# Side-chain preferences of a minibinder against an actinomycete VOC family protein

The binder covers a patch of β-strands and adjoining loops on its target, a VOC family protein from Actinomycetes. The patch mixes aromatic and aliphatic side chains with polar and charged ones, and the 66-residue minibinder lays its second and third helices across it. All structures and outcomes described here come from computational prediction, and none has been measured.

Target sequence: MTTLRSTTTRSGVAGIVQVTVPVSDLARSAAWYRDLLGLTYVREFSDAERVTGCALVDWTARYMIALRLRSTIAGAPDLRGEHPIILEATDEAAAERLRARAGELGVAVTGGVHADGTWLEFLDPDGIALRVVHTAAGPSGFLGVGADGFYDAPRLALSGVEARAR

Starting binder sequence: MIDYKEIFKEIAEEKNIAEMSDDELSKLVSDVVDEYAGEITNSEDNFLFMVMLVFGLREYLEEEKQ

The predicted pose of the binder on its target:
Amino acid sequence: MTTLRSTTTRSGVAGIVQVTVPVSDLARSAAWYRDLLGLTYVREFSDAERVTGCALVDWTARYMIALRLRSTIAGAPDLRGEHPIILEATDEAAAERLRARAGELGVAVTGGVHADGTWLEFLDPDGIALRVVHTAAGPSGFLGVGADGFYDAPRLALSGVEARAR
Amino acid sequence: MIDYKEIFKEIAEEKNIAEMSDDELSKLVSDVVDEYAGEITNSEDNFLFMVMLVFGLREYLEEEKQ
């Protein structure tokens, strides 16, 4: 596709509208995500008389987090210890404010500030990890994230398959 | 059938949504979803309707600021 580019993405996809998190307790998780991320609760959803989920929105950043009650999902995945969501903080100060908010809420946080950026990890009430990152060079400024933050040396052997050079 | 764009436009013109707080916008969305609850009874379709409302109203608000 041509670039310098008009205003169109290569695929025509404009972004992610919402991410769904399977949870064991809607009210508890809704409060957790609302209070940590500053999201606004919209409403719950039901099938007949059974509540199946609820939705939270960030009207400024234009994303939503949907919480689905695990007991209403056939074959619900166990995401404990997984990090299905990584958000980008607008800058380092925003990341630091998020760390401070977690402290005020009693939410455990890991990660920290490194030379090339900041990452934070929070565990939601079901043990699902939420990560928030900020890098001065954007996401391409690091190779990966481990328990102690970003790392900058390859750990994945790309036998015959390599990332495209820029 | 349901013209989401027309629904968003009518709401925006009647409710002065440009002056609403995030909480007021979220409440409005919830109320509108309730208005259509008799027609959209499946929770997945109801959720999709809510998603379309949120992003339709947001798009309208951005156009008004242009």
């Amino acid at each position: 596709m041509t670039t310098l580019r008009s205003t169109t993405t290569r695929s025509g996809v404009a972004g992610i509208v919402q991410v769904t998190v399977p949870v064991s307790d809607l009210a508890r998780s809704a409060a957790w995500y609302r209070d940590l991320l500053g999201l606004t609760y919209v409403r719950e959803f039901s099938d007949a008389e059974r509540v199946t989920g609820c939705a939270l929105v960030d009207w400024t950043a234009r994303y939503m987090i949907a919480l689905r009650l695990r007991s209403t999902i056939a074959g619900a995945p166990d995401l404990r210890g997984e990090h299905p969501i990584i958000l980008e903080a607008t800058d380092e100060a925003a990341a630091e404010r998020l760390r401070a908010r977690a402290g005020e809420l009693g939410v455990a946080v890991t990660g920290g500030v490194h030379a090339d950026g900041t990452w934070l990890e929070f565990l939601d009430p079901d043990g699902i990890a939420l990560r928030v990152v900020h890098t001065a060079a954007g996401p391409s400024g690091f190779l990966g994230v481990g328990a102690d933050g970003f790392y900058d040396a390859p750990r994945l052997a790309l036998s015959g398959v390599e990332a495209r050079a820029r | 059938m349901i013209d989401y764009k027309e629904i968003f436009k009518e709401i925006a013109e009647e409710k002065n949504i440009a002056e609403m707080s995030d909480d007021e916008l979220s409440k409005l969305v919830s109320d509108v979803v309730d208005e259509y609850a008799g027609e959209i009874t499946n929770s997945e379709d109801n959720f999709l309707f809510m998603v379309m409302l949120v992003f339709g109203l947001r798009e309208y608000l951005e156009e008004e600021k242009q």

Each variant is built on, and compared with, the baseline, meaning the best design up to that point. Mutations are always in the binder, and residues of the target are identified as such.

## 1. Position 23

Glutamate in place of Asp23 is predicted to be neutral. On helix 2, the aspartate only grazes target Thr40, whereas the longer glutamate rests against it. This added contact brings no evident benefit, and the starting design remains the baseline.

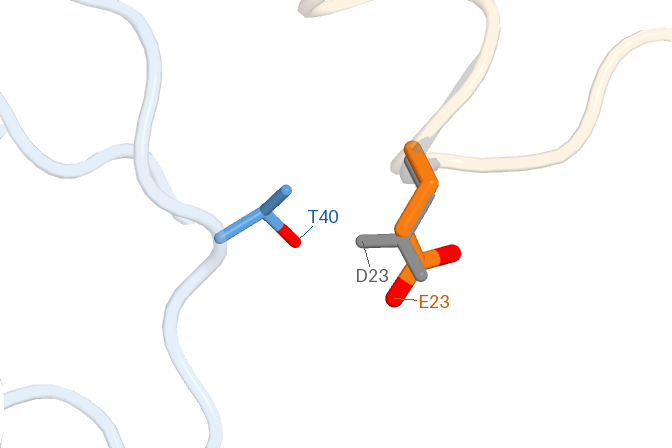
Glutamate in place of Asp23 near target Thr40, with the old side chain in gray, the new one in orange and target residues in blue. The close-ups each come from a single predicted structure, whose polar contacts are dashed; the text follows the consensus of the predictions, so the two can differ.

## 2. Position 65

With asparagine in place of Lys65, the score is essentially unchanged. The position lies at the end of helix 3, where neither side chain keeps steady contact with the target. Lys65 stays.

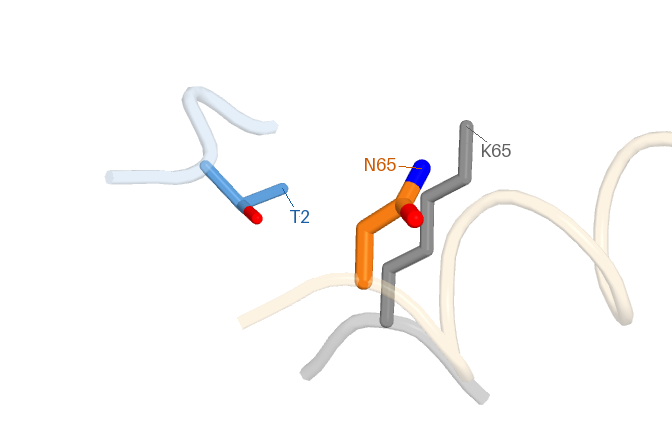
Asparagine in place of Lys65, shown with target Thr2.

## 3. Position 62

Tyrosine in place of Glu62 has no clear predicted effect and is not adopted. The helix 3 glutamate forms a salt bridge with target Arg62, while the tyrosine merely brushes target Trp59 and Thr60. That ion pair appears dispensable here.

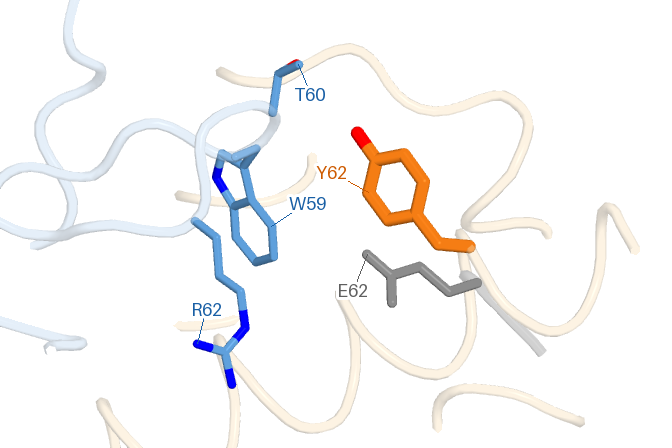
Tyrosine in place of Glu62, with target Trp59, Thr60 and Arg62.

## 4. Position 25

Isoleucine in place of Leu25 is level with the baseline by the score. Both isomers lie against target Trp59 from helix 2, offering its indole ring a similar hydrocarbon surface. A few contacts elsewhere lapse without apparent cost, and leucine is retained.

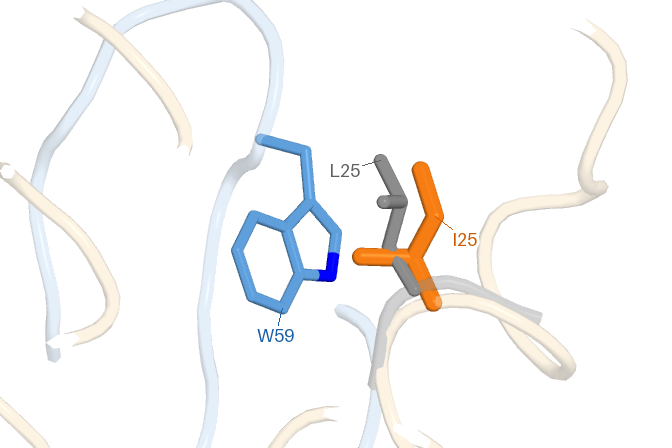
Isoleucine in place of Leu25 beside target Trp59.

## 5. Position 47

Leucine in place of Phe47 is predicted to be beneficial, and this variant becomes the baseline. From helix 3, leucine meets the same target residues as the ring did: Gln18, Phe45 and Ala66. Nearby, new backbone hydrogen bonds join binder Thr41 to target Ala48 and binder Ser43 to target Ser46. The smaller side chain may let this end of the helix settle more comfortably on the strands.

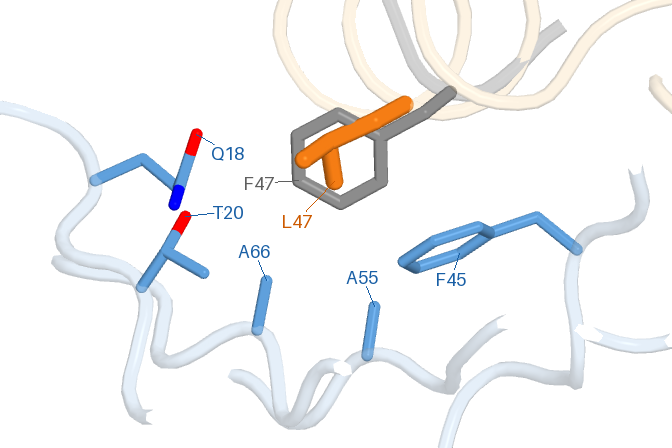
Leucine in place of Phe47, with target Gln18, Thr20, Phe45, Ala55 and Ala66.

## 6. Positions 26, 57 and 62

The variant with glycine in place of Ser26, phenylalanine in place of Leu57 and isoleucine in place of Glu62 is inferior by the score and is discarded. Glycine lacks the serine's hydrogen bonds to target Thr40 and Trp59, and isoleucine gives up the salt bridge to target Arg62. Phenylalanine, like leucine, touches target Trp59. Since variant 3 tolerates losing the salt bridge, glycine's tendency to weaken helices is a plausible cause, although no mutation is isolated.

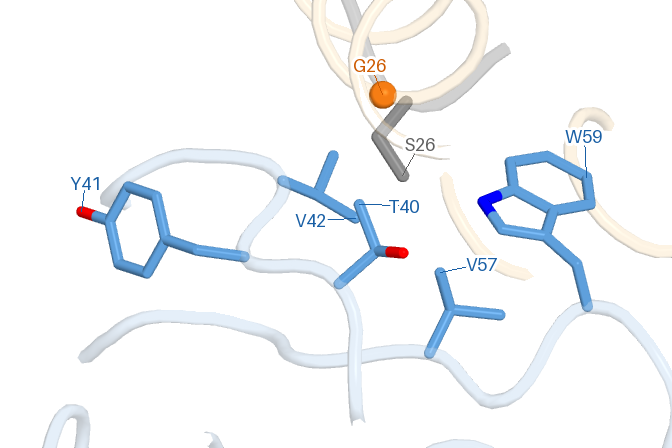
Glycine in place of Ser26, with target Thr40, Tyr41, Val42, Val57 and Trp59.

## 7. Position 26

Alanine in place of Ser26 is neutral in the prediction, so serine stays. Alanine keeps the contact with target Val42 but cannot hydrogen-bond to target Thr40 or Trp59. Those bonds therefore seem to add little, and their loss alone is unlikely to explain variant 6.

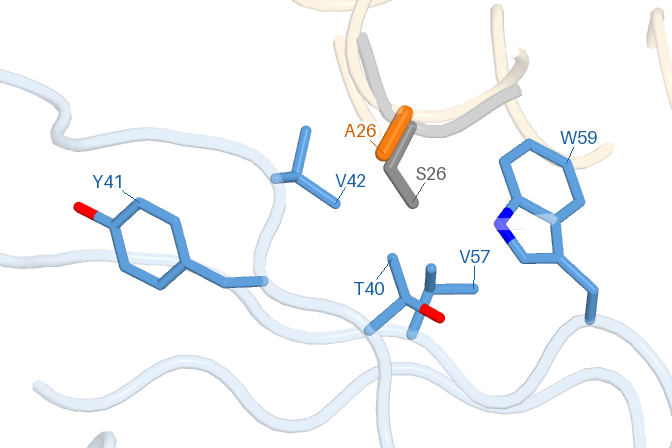
Alanine in place of Ser26, with target Thr40, Tyr41, Val42, Val57 and Trp59.

## 8. Position 47

Alanine in place of Leu47 is predicted to be deleterious, and leucine is kept. The methyl group still reaches target Phe45 but falls short of target Gln18 and Ala66, and the backbone bond from binder Thr41 to target Ala48 disappears. Together with variant 5, this suggests a site that alanine underfills and phenylalanine crowds.

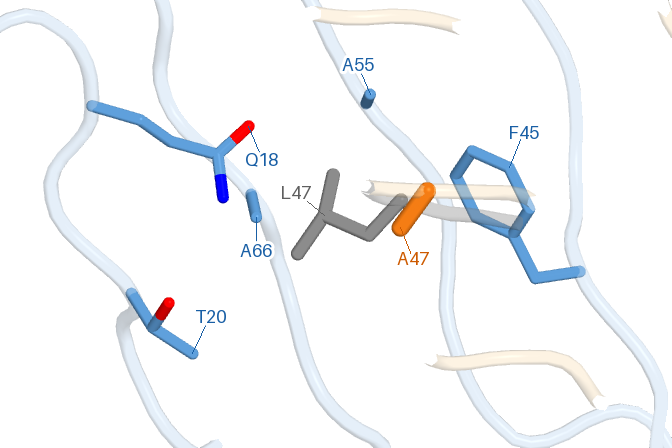
Alanine in place of Leu47, with target Gln18, Thr20, Phe45, Ala55 and Ala66.

## 9. Position 26

By the score, tyrosine in place of Ser26 is neither superior nor inferior. The ring lies against target Val42 and Trp59 instead of hydrogen-bonding, and the binder shifts. Binder Leu25 and Val29 leave target Trp59, while hydrogen bonds appear around the start of helix 3. Gains and losses may cancel, and the baseline stands.

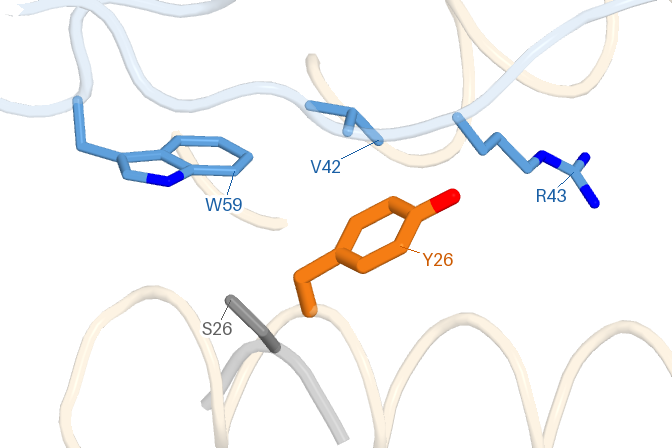
Tyrosine in place of Ser26, with the old binder overlaid on the new pose and target Val42, Arg43 and Trp59 shown.

## 10. Positions 29, 47 and 50

Phenylalanine in place of both Val29 and Leu47, with aspartate in place of Met50, is predicted to be strongly deleterious and is dropped. The complex cannot be modelled reliably, so the new contacts are unknown. In the baseline, Val29 rests on target Val42 and Trp59, and Met50 covers target Val42, Arg43, Phe45 and Ala55. Burying a short, charged side chain there is probably costly, but the added rings may also contribute.

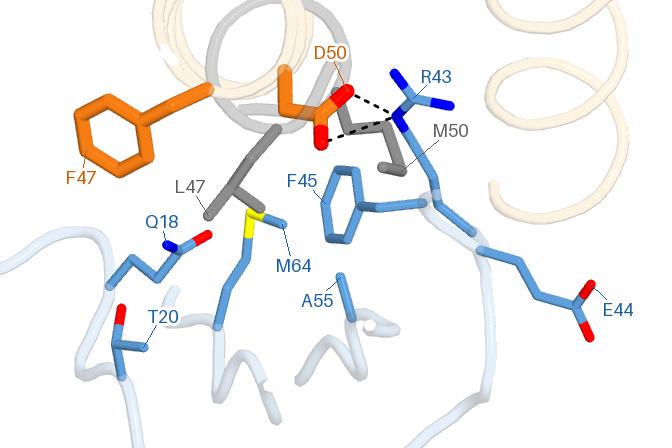
Aspartate in place of Met50 and phenylalanine in place of Leu47, with target residues including Gln18, Arg43, Phe45 and Ala55.

## 11. Positions 30, 55 and 58

Combining threonine in place of Ser30, lysine in place of Phe55 and glutamate in place of Arg58 gives a variant far inferior by the score. No trustworthy binding arrangement emerges, and the baseline is unchanged. Ser30 ordinarily hydrogen-bonds to target Arg43, Phe55 lies against target Val17 and Arg62, and Arg58 engages target Trp59. Exchanging the hydrophobic ring for a charge beside target Arg62 is a likely liability, though the effects cannot be separated.

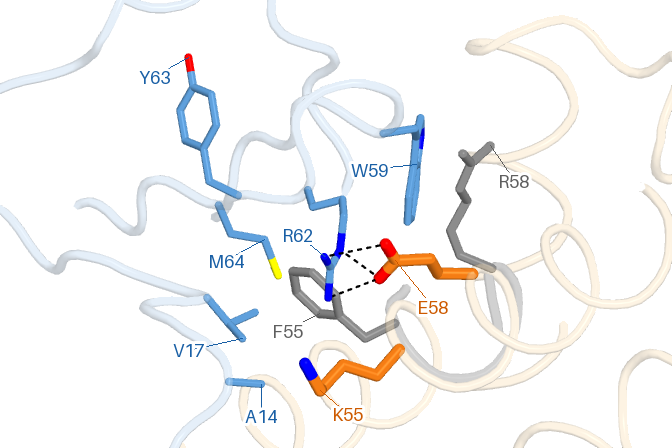
Glutamate in place of Arg58 and lysine in place of Phe55, with target residues including Val17, Trp59, Arg62 and Met64.

## 12. Position 25

Tyrosine in place of Leu25 is inferior by the score and is set aside. Contact with target Trp59 persists, but binder Ser26 loses its hydrogen bond to target Thr40 and binder Glu62 its salt bridge. Both interactions seem dispensable in other variants, so the contacts explain little. The ring may simply fit less well than leucine or isoleucine.

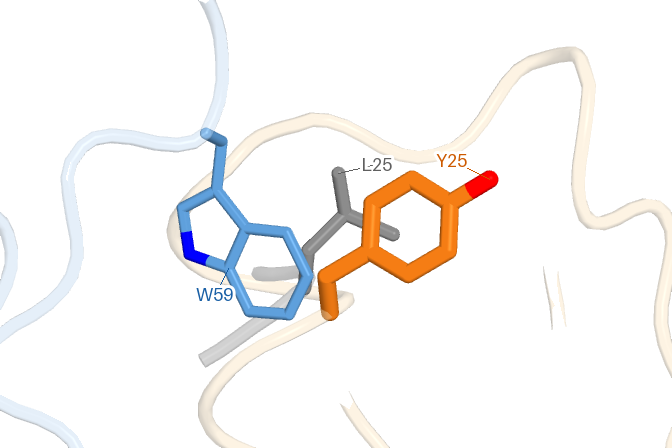
Tyrosine in place of Leu25 beside target Trp59.

## 13. Positions 29, 34 and 55

Glutamate in place of Val29, asparagine in place of Asp34 and isoleucine in place of Phe55 are together predicted to be severely deleterious. The binder's placement becomes uncertain, and none is kept. The mutations put a charge where valine meets target Val42 and Trp59, remove the acid that pairs with target Arg43, and take away the ring beside target Val17. Any of these could be responsible.

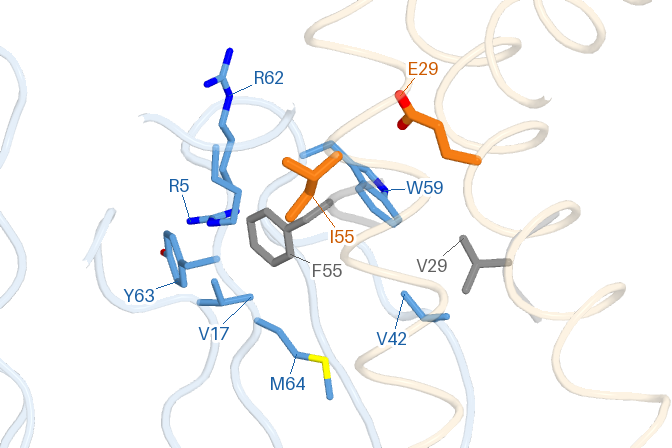
Isoleucine in place of Phe55 and glutamate in place of Val29, with target residues including Val17, Val42, Trp59 and Arg62.

## 14. Positions 46 and 58

With glutamate in place of Asn46 and leucine in place of Arg58, the design is superior by the score and becomes the baseline. Glu46 keeps the asparagine's contact with target Phe45, adding a salt bridge to target Arg43 and a hydrogen bond to the backbone of target Ser46. Leu58 forfeits the arginine's hydrogen bond to the backbone of target Trp59, but nestles against that residue and target Arg62 without a repelling charge. Both mutations plausibly suit a surface flanked by arginines, and neither can be credited alone.

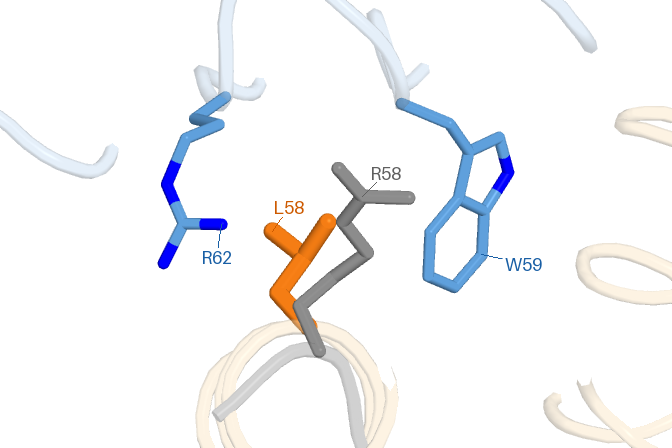
Leucine in place of Arg58, with target Trp59 and Arg62.

## 15. Positions 25, 30 and 51

Lysine in place of Leu25, alanine in place of Ser30 and glutamate in place of Val51 are jointly predicted to be beneficial, and all enter the baseline. Lys25 maintains contact with target Trp59, presumably through its methylene groups. Ala30, a good helix former, trades hydrogen bonding with target Arg43 for packing against target Val42 and Arg43. Glu51 retains the valine's contacts with target Gln18 and Met64 and extends to target Val17, while binder Val54 newly meets target Val57. Broader packing may underlie the gain, but the individual shares are unknown.

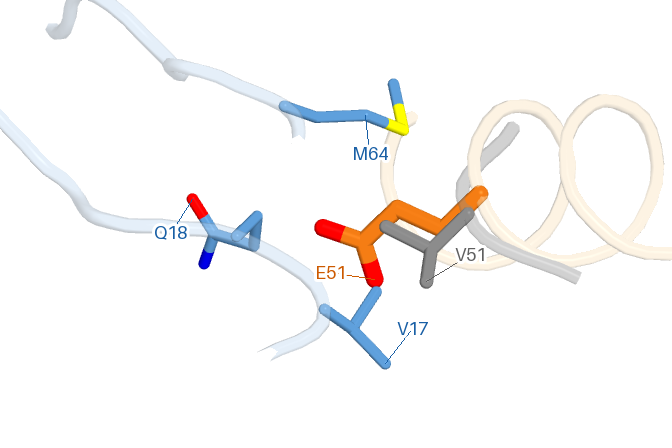
Glutamate in place of Val51, with target Val17, Gln18 and Met64.

## 16. Positions 36, 41 and 52

The score shows no real change with histidine in place of Tyr36, lysine in place of Thr41 and valine in place of Met52. Positions 36 and 52 have no lasting target contact before or after. In the loop between the helices, position 41 loses its backbone bond to target Ala48 with no evident penalty. The mutations are not carried forward.

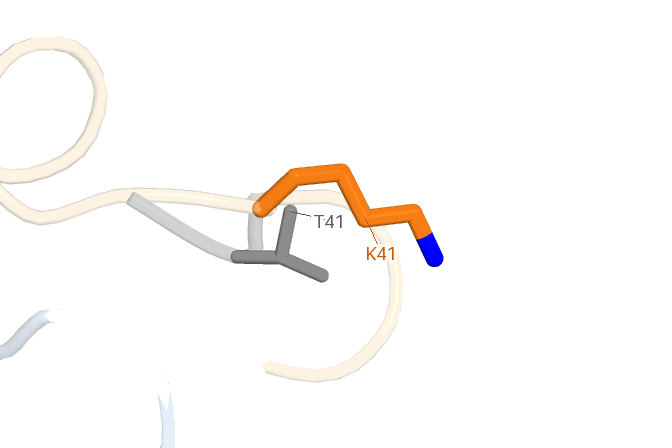
Lysine in place of Thr41, with no target residue near enough to be drawn.

## 17. Position 47

Phenylalanine in place of Leu47 is far inferior by the score, so leucine remains. The ring touches target Gln18 as well as the leucine's partners, target Phe45 and Ala66. However, binder Glu51 loses target Val17 and Gln18, and binder Asp22 loses a hydrogen bond to target Trp59. The ring may crowd out Glu51, one helical turn away, which could explain a larger difference than in variant 5, where position 51 is valine.

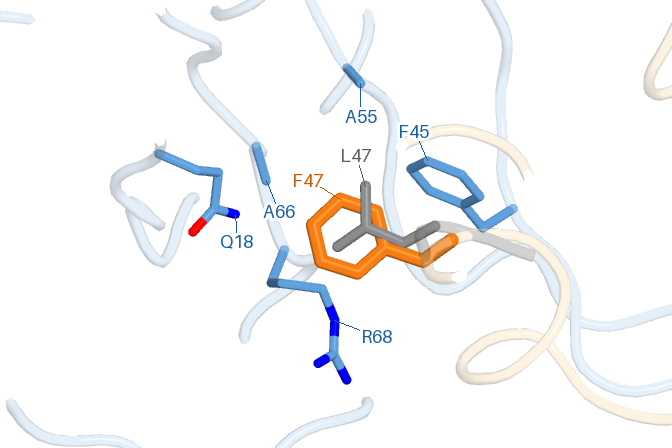
Phenylalanine in place of Leu47, with target Gln18, Phe45, Ala55, Ala66 and Arg68.

## 18. Positions 23 and 59

Glutamate in place of Asp23 with aspartate in place of Glu59 is predicted to be neutral, leaving the baseline as it is. Glu23 again rests on target Thr40. Asp59 forms a salt bridge with target Arg62, whereas the glutamate has no steady partner. As in variant 3, an ion pair with this arginine seems to count for little.

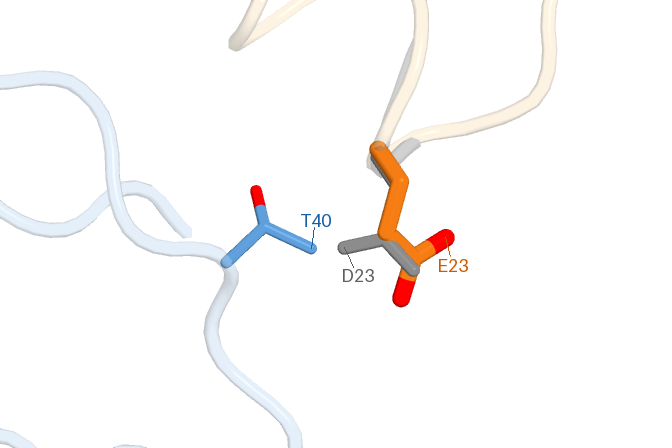
Glutamate in place of Asp23 beside target Thr40.

## The best design and what the target favors

Variant 15 is the best design overall. It carries Lys25, Ala30, Glu46, Leu47, Glu51 and Leu58, is far superior to the starting design by the score, and has a confidently predicted interface.

Final binder sequence: MIDYKEIFKEIAEEKNIAEMSDDEKSKLVADVVDEYAGEITNSEDELLFMEMLVFGLLEYLEEEKQ

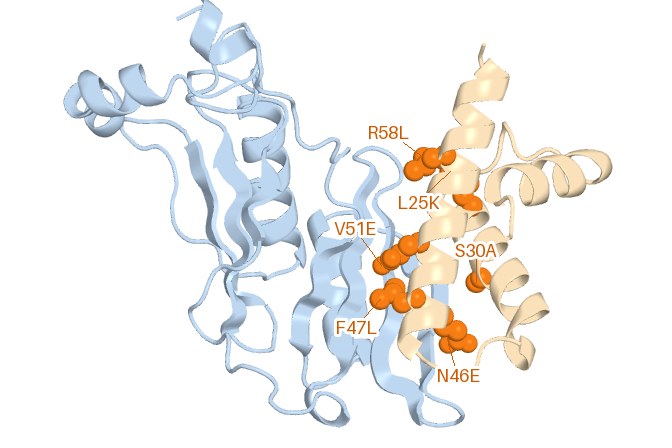
The final complex, with the target in pale blue, the binder in pale orange and side chains that differ from the start as orange spheres.

The predictions favor largely nonpolar packing around target Phe45 and Trp59. The clearest preference is for a medium-sized aliphatic side chain at binder position 47, where leucine outperforms both alanine and phenylalanine. Binder Val29, Met50, Val54, Phe55 and Leu58 extend this face across target Val17, Val42, Phe45, Trp59 and Met64. Positions 29, 50 and 55 are best left as they are, although the evidence comes only from combined mutations.

Around this face, the favored design sets Asp34 and Glu46 against target Arg43, and Ser43 hydrogen-bonds to target Asp47 and Thr52. It has uncharged leucine at 58 beside target Arg62, small alanine at 30, and glutamate at 51 reaching target Val17 and Gln18. Position 25 accepts leucine or isoleucine against target Trp59, and lysine in combination. Positions 23, 36, 41, 52, 59, 62 and 65 tolerate at least one alternative, as does 26 with alanine or tyrosine.

The predictions argue against tyrosine at 25 and phenylalanine or alanine at 47, and more tentatively against glycine at 26 and charged residues at 29, 50 or 55. Extra contact with target Thr40 or another salt bridge to target Arg62 is expected to offer little.